# Shaping a minibinder against prefoldin

The target is prefoldin from Dacrymycetaceae.

Target sequence: MSGLSDDTLHKVLQQIQARTVAAQRELSLVRAQIAASERARKISQLTSGEISALPEGEVVRVYRGVGKMFVQEPRKVMERSLEVQEKDIEEELQALNKKAKRLEDEYQRTQGQLRDIFHSQQQS

Starting binder sequence: GSEDAVDRVWELMNGYFVVADEPGEPASYMIRRLRRLASKILDELEEDESPEEAAEMRRAVDEYLDELEEELSS

Here is the predicted structure of the unmutated complex.
């Protein structure tokens, strides 16, 4: 009734702490991926904005960068490619946000376990 | 180095970087538009860099664009 034995308690705390550290590490990696994808989305939007600002018609030639080279491409093909790219980034962001939510819930669950153990140890 | 900074800009744009010219316009017009887009992209990249690294990236990209302008004007 006074709680777990010292050896058992030590093992349980070590296991929960390991799970907490693992969850924090994985969450940090996912959040970094989210930040990178949000930046990629912004860059895609900036690129689309520059194309939209170009004069209409066939007076303006549009080039796509491939590595350090430029390849002329029909404006409509370029616009569609950028739309697909932005959609793909948005889908990736949705998946990453769901993963982050799951990891956040797991982290809070392990923190609750630690809190419960500390409170049981404080009761003599 | 400076080539690494240019490569980072190109990689982040996923190869969809837009360069446009108009008949009868000098190469400087096209490079001005490209420099404006690159500057906006560099603003986004600076969030992850130290001020010193960000300044080096800007210098490297500007030098690359200056070289490109010379090539297109010949």
């Amino acid at each position: 009734m006074s709680g777990l034995s010292d050896d058992t308690l030590h093992k349980v705390l070590q296991q929960i702490q390991a799970r907490t550290v693992a969850a924090q590490r994985e969450l940090s990696l996912v959040r970094a991926q989210i930040a990178a994808s949000e930046r990629a989305r912004k860059i895609s939007q900036l690129t689309s904005g520059e194309i939209s600002a170009l004069p209409e018609g066939e007076v303006v030639r549009v080039y796509r960068g491939v590595g350090k080279m430029f390849v002329q491409e029909p404006r409509k093909v370029m616009e569609r490619s950028l739309e697909v790219q932005e959609k793909d980034i948005e889908e990736e962001l949705q998946a990453l946000n769901k993963k982050a939510k799951r990891l956040e819930d797991e982290y809070q669950r392990t923190q609750g376990q630690l809190r419960d153990i500390f409170h049981s140890q404080q009761q003599s | 180095g400076s080539e690494d900074a240019v490569d980072r800009v190109w990689e982040l744009m996923n190869g969809y970087f837009v360069v446009a010219d108009e008949p009868g316009e000098p190469a400087s017009y096209m490079i001005r538009r490209l420099r404006r887009l690159a500057s906006k992209i560099l603003d986004e990249l600076e969030e992850d860099e130290s001020p010193e690294e960000a300044a080096e990236m800007r210098r490297a990209v500007d030098e690359y664009l200056d070289e490109l302008e010379e090539e297109l004007s010949s």

All structures and binding outcomes here are computed predictions, and none has been checked by experiment.

## Helix 1, strand 1 and helix 2 of the binder

Trial 1 makes E3V + N14Q, and predicted binding is essentially unchanged. In the binder's first helix, Glu3 only grazes target Lys68, while Asn14 rests against target Gln85. The variant cannot be placed reliably on the target, so its contacts offer no explanation. The starting sequence remains the working design.

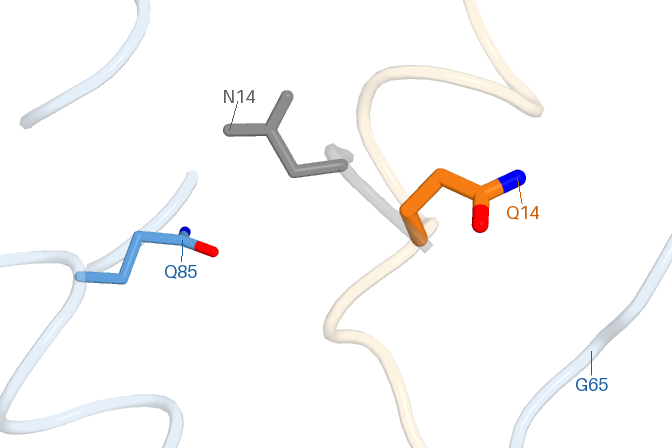
N14Q near target Gly65 and Gln85, with the old side chain gray, the new one orange and target residues blue. The close-ups each come from a single predicted structure, whose polar contacts are dashed; a bond that most other predictions lack is treated as absent in the text.

In trial 2, V18A + L45A reduces predicted binding. Binder Val18, in strand 1, lies against target Ile51, and binder Leu45, in helix 2, lies against target Arg39. Alanine shortens both side chains and probably gives up useful packing, although the variant's position is too uncertain to confirm this.

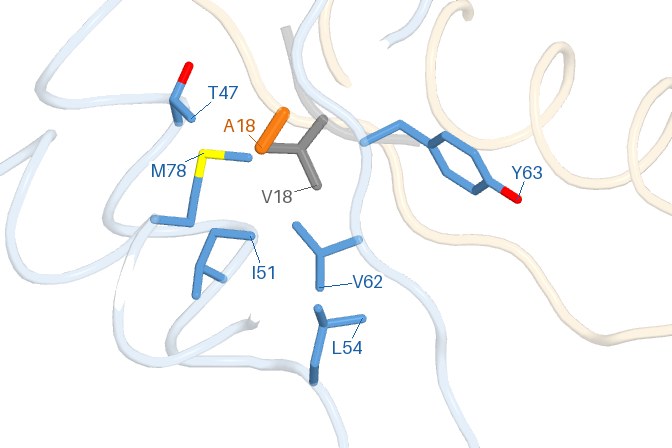
V18A with target Thr47, Ile51, Val62 and Met78.

Trial 3 introduces A20I + E44V, and predicted binding is greatly improved. In the binder's strand, Ala20 touches only target Leu54, whereas isoleucine also reaches Glu50, Ile51 and Val60. In helix 2, Glu44 packs against target Lys42 and makes a backbone hydrogen bond to Arg39; valine instead nestles among target Arg39, Lys42 and Ile43. Arginine and lysine have long hydrocarbon stems, so a positively charged patch can also welcome a nonpolar group.

Elsewhere, binder Gly15 and Tyr16 gain backbone hydrogen bonds to target Arg64 and Thr47, respectively, while binder Lys40 loses its salt bridge to target Glu50. Neither mutation can be credited alone, and both enter the working design.

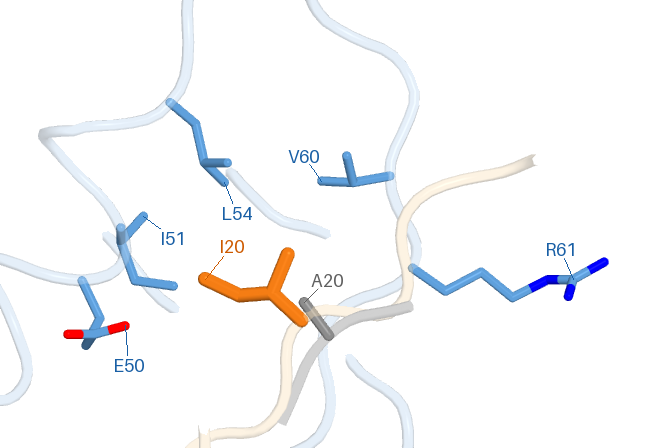
A20I with target Glu50, Ile51, Leu54 and Val60.

## Helix 2 and the loops flanking the strand

K40N + V44W, in trial 4, is strongly disfavored by the calculation. Binder Lys40 leans on target Leu46, one helical turn from where Val44 meets the target. Asparagine may be too short to preserve the first contact, and tryptophan too bulky for the second. No dependable model of the complex emerges to test either idea.

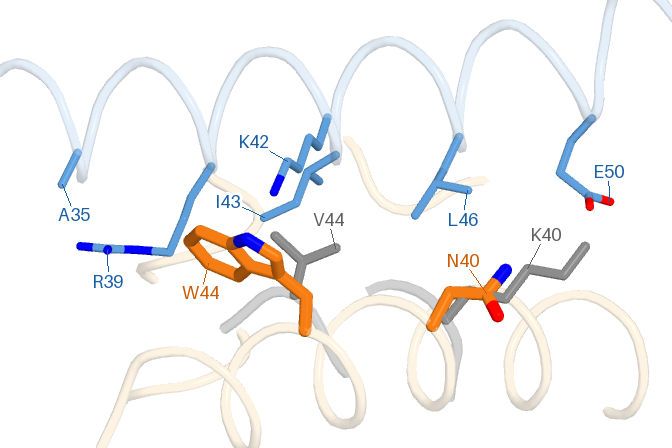
K40N + V44W, overlaid on the working design's pose, with target Arg39, Lys42, Ile43 and Leu46.

Trial 5 tries F17Y + V44K, and predicted binding is sharply reduced. Binder Phe17, in the loop before the strand, forms a backbone hydrogen bond with target Gly65 and sets its ring against target Phe70. Tyrosine adds a polar hydroxyl to that ring, while lysine at 44 would bring positive charge toward target Arg39 and Lys42. Repulsion is plausible, but the variant's binding mode is unresolved.

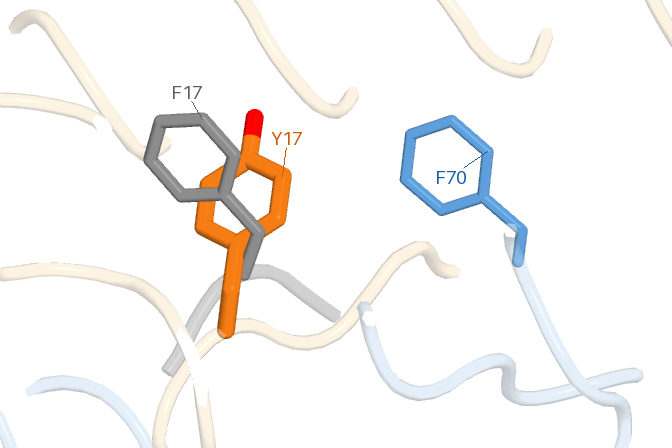
F17Y beside target Phe70.

With P23F + L37V, trial 6 is computed to be highly unfavorable. Binder Pro23, just after the strand, touches target Val59 and Val60, and binder Leu37 reaches from helix 2 to target Leu46 and Glu50. Replacing proline frees the backbone, while valine is shorter than leucine and less suited to a helix. Either could matter, and there is no trustworthy structure to distinguish them.

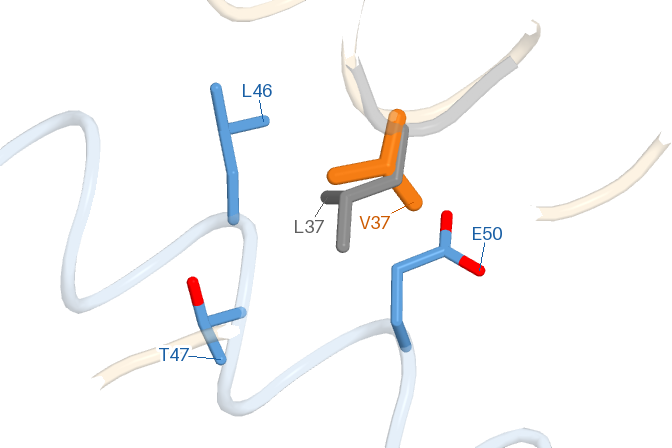
L37V with target Leu46, Thr47 and Glu50.

Trial 7 combines Y16S + I41E and greatly reduces predicted binding. Binder Tyr16 spreads over target Ile43, Ser44 and Gln85, and binder Ile41 also meets Ile43. Serine removes the ring, and glutamate would put a charge against a nonpolar side chain. Uncovering target Ile43 from both sides may be costly, though the variant cannot be positioned with confidence.

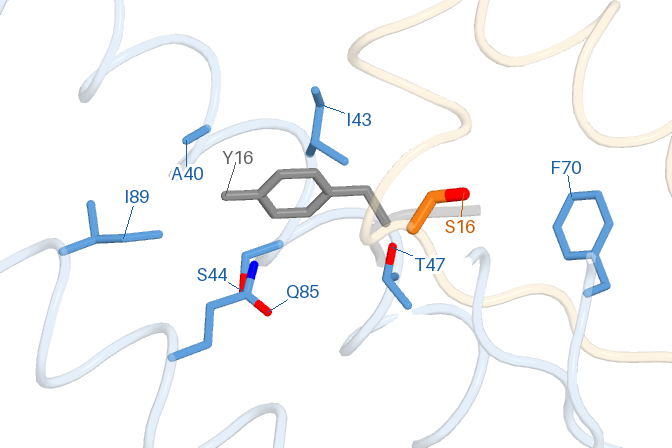
Y16S with target Ile43, Ser44, Thr47 and Gln85.

After E22V + Y64L in trial 8, predicted binding stays about level. Valine removes the binder loop's negative charge near target Glu58 and adds packing against target Val60. In helix 3, however, leucine gives up Tyr64's contacts with target Lys68 and Phe70, including a hydrogen bond to the Lys68 backbone. Binder Phe17 also leaves target Phe70. Gains and losses may cancel, and neither mutation is kept.

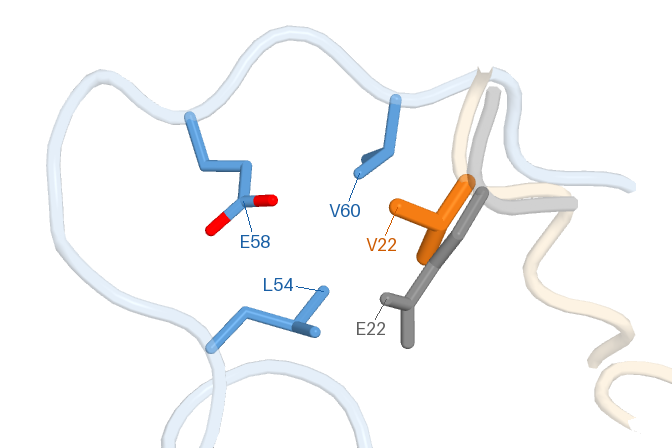
E22V with target Leu54, Glu58 and Val60.

Trial 9 makes Y16M + L68V, which the calculation strongly disfavors. Binder Met16 forms a backbone hydrogen bond with target Gly65 but loses tyrosine's packing and its backbone bond to target Thr47. In helix 3, Val68 settles against target Phe70, which leucine only brushed, while binder Phe17 loses contact with that ring. A rearranged loop may be the cost, but either mutation could be responsible.

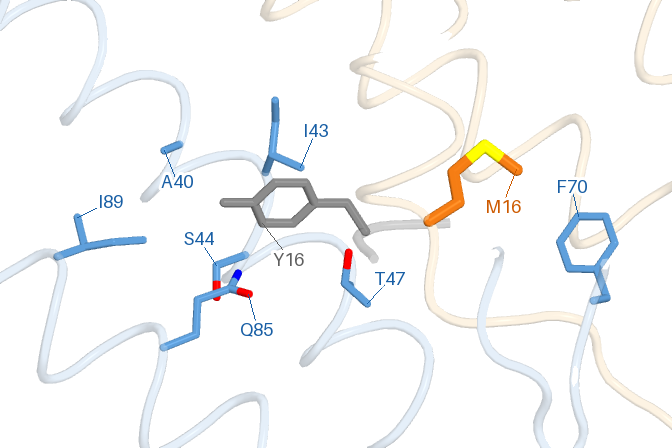
Y16M with target Ile43, Ser44, Thr47, Phe70 and Gln85.

## The paired strands and their neighbors

For I20W + D48F, trial 10 returns much reduced predicted binding. Binder Trp20 leaves the patch around target Ile51 and Leu54, lies against target Tyr63 and bonds to the backbone of target Arg61. Binder Val18 now pairs with the Tyr63 backbone. Those partners normally belong to binder positions 21 and 19, suggesting that the strand slips by one residue. Meanwhile, binder Phe48 forfeits aspartate's salt bridge to target Arg39 and finds no lasting contact.

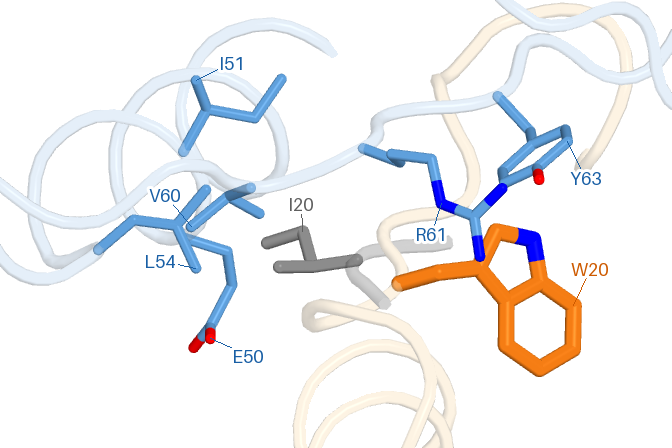
I20W with target Ile51, Leu54, Arg61 and Tyr63.

Trial 11 brings in V19L + D21E, and predicted binding is improved. Binder Leu19 keeps valine's backbone hydrogen bond with target Tyr63 and its packing against Tyr63 and Phe70. Binder Glu21 keeps aspartate's backbone bond, packing and salt bridge with target Arg61, and adds a hydrogen bond to Tyr63.

Each side chain grows by one carbon without changing character, which may give a better reach while preserving the strand pairing. The gain comes even though binder Gly15 loses its bonds to target Arg64 and Gly65. Both mutations join the working design, their separate contributions unknown.

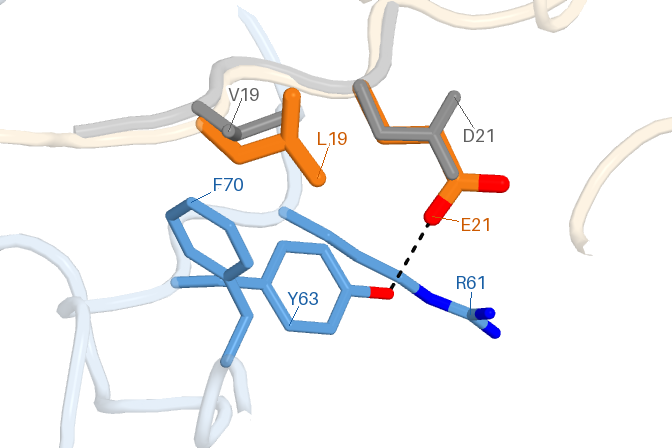
V19L + D21E with target Arg61, Tyr63 and Phe70.

Y16F + L19Q, the pair in trial 12, is computed to be very unfavorable. The binder shifts: Gln19 pairs with the backbone of target Arg61 instead of Tyr63, and Phe16 moves to target Ile51 and Val62. Helix 1 loses contacts with target Gly67, Lys68 and Phe70. Polar glutamine may be a poor match for the aromatic surface that leucine covered, though the missing tyrosine hydroxyl could also contribute.

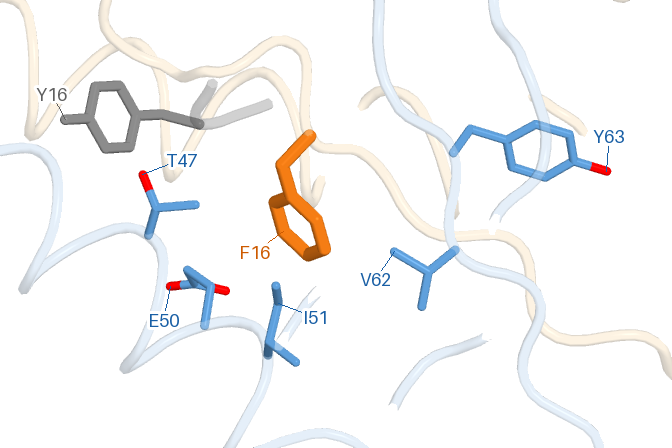
Y16F, with the earlier binder overlaid on the variant's pose, near target Thr47, Ile51, Val62 and Tyr63.

Trial 13 tests Y16A + I20A and leaves predicted binding roughly unchanged. Binder Ala16 loses the ring's packing but retains the backbone bond to target Thr47, and Ala20 touches only target Leu54. In possible compensation, binder Gly15 regains its bonds to target Arg64 and Gly65, and binder Val18 reaches target Glu50. Neither large side chain appears essential here, a warning against crediting trial 3 to isoleucine alone. The working design keeps Tyr16 and Ile20.

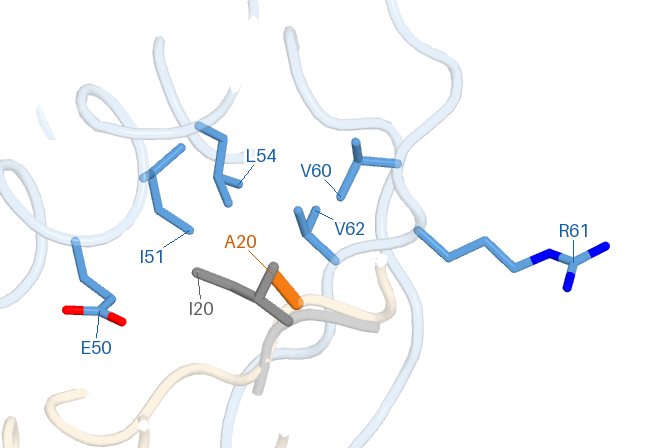
I20A with target Glu50, Ile51, Leu54 and Val60.

## The helices on either side of the strand

In trial 14, K40Y + V44Q cuts predicted binding severely. Binder Tyr40 lies against target Lys42 rather than Leu46, and Gln44 just skims target Arg39, giving up valine's packing with Arg39, Lys42 and Ile43. Binder Leu37 also parts from target Glu50. Helix 2 seems less well seated, despite new contacts elsewhere.

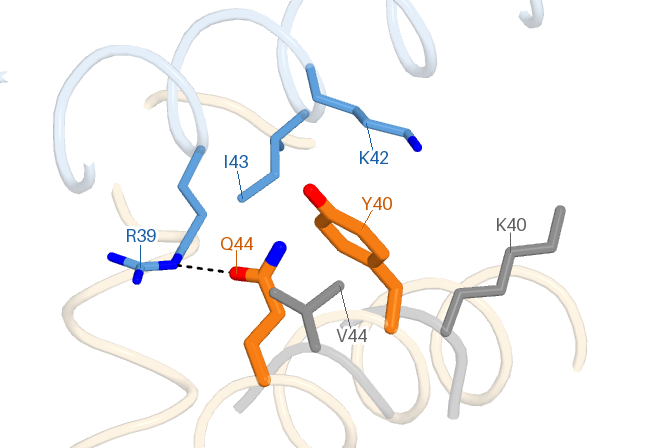
K40Y + V44Q, with the earlier binder overlaid on the variant's pose, near target Arg39, Lys42 and Ile43.

Trial 15, W10F + N14A, is about neutral in the calculation. In helix 1, phenylalanine packs against target Lys68 as tryptophan did. Alanine loses Asn14's contact with target Val66 and its hydrogen bond to the Gly67 backbone, leaving only glancing contact with target Arg64 and Gly65. This part of the binder seems tolerant of smaller residues, but the pair is not carried forward.

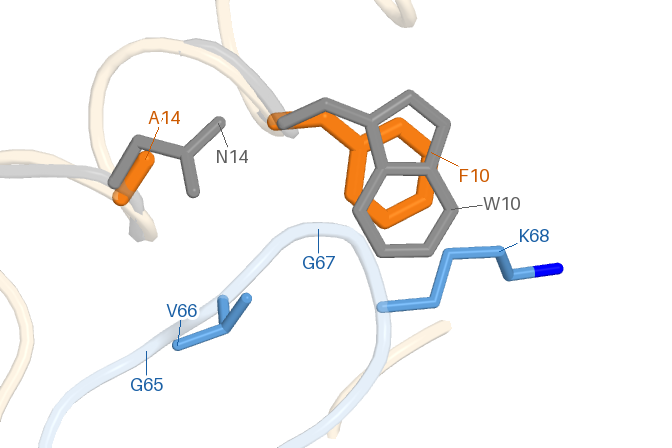
W10F + N14A with target Gly65, Val66, Gly67 and Lys68.

With L37A + V44W in trial 16, predicted binding is greatly reduced. Alanine would shorten the binder's reach toward target Leu46 and Glu50, and tryptophan again replaces the compact Val44. No reliable arrangement is found. Both Trp44 variants fare poorly, as do both that shorten Leu37, but each carries a second mutation, so the blame cannot be divided.

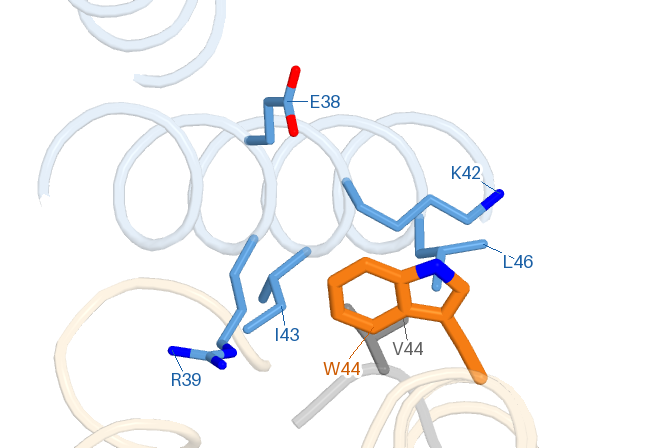
V44W with target Arg39, Lys42, Ile43 and Leu46.

Trial 17 makes M13L + I20V, with little change in predicted binding. Binder Met13 rests on target Phe70, whereas leucine only grazes that ring and target Gly65 through Gly67. Binder Val20 holds on to target Leu54 but no longer reaches Glu50 or Ile51. As in trial 13, a smaller nonpolar residue seems acceptable at position 20. The working design stays as it is.

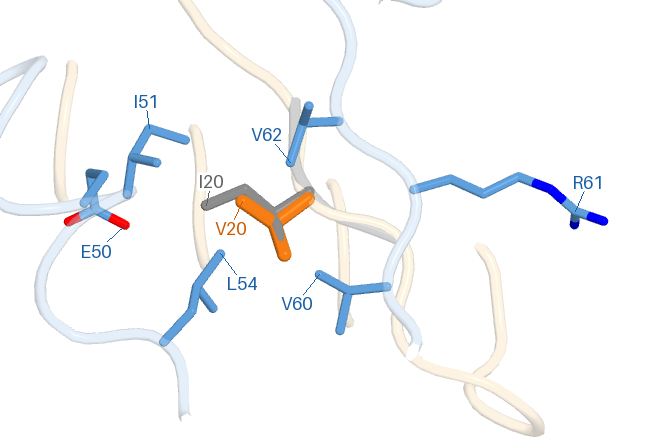
I20V with target Glu50, Ile51, Leu54 and Val60.

## The whole interface

The best design carries V19L + A20I + D21E + E44V, from trials 3 and 11. Its interface is modelled with confidence, and its predicted binding is greatly improved over the start.

Final binder sequence: GSEDAVDRVWELMNGYFVLIEEPGEPASYMIRRLRRLASKILDVLEEDESPEEAAEMRRAVDEYLDELEEELSS

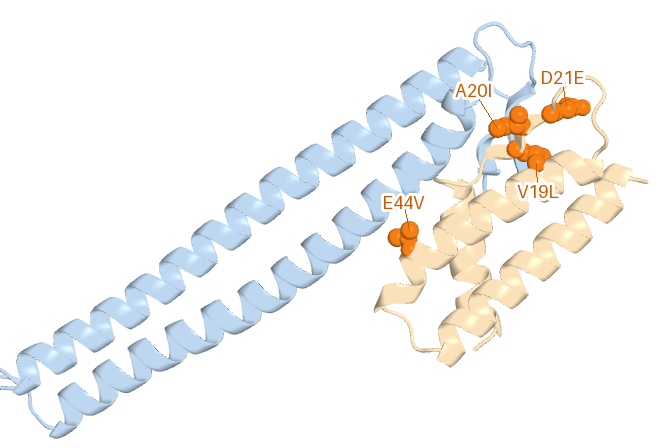
The final complex, with the target pale blue, the binder pale orange and side chains that differ from the start as orange spheres.

The predictions favor a binder whose backbone at positions 17, 19 and 21 pairs with target Gly65, Tyr63 and Arg61. Along that stretch, they favor nonpolar Leu19 against target Tyr63 and Phe70, together with acidic Glu21 reaching Arg61 and Tyr63. Binder position 20 suits a small or medium aliphatic side chain facing target Leu54. Binder Met13, Phe17, Leu34, Tyr64 and Leu68 complete a largely nonpolar cover over target Phe70.

Against the target's helix, the favored arrangement has compact binder Val44 among target Arg39, Lys42 and Ile43, with binder Ile41 on Ile43, binder Leu37 and Lys40 on Leu46, and binder Asp48 forming a salt bridge with Arg39. Binder positions 10, 13 and 14 appear more forgiving, and position 16 accepts alanine in a variant that keeps its backbone bond to target Thr47.

Because every mutation comes with a partner, the cautions are inferences. The calculations argue against tryptophan at binder position 20, bulky or polar residues at 44, shorter side chains at 37, polar replacements at 19 and 41, and changes that pull the paired strands out of register.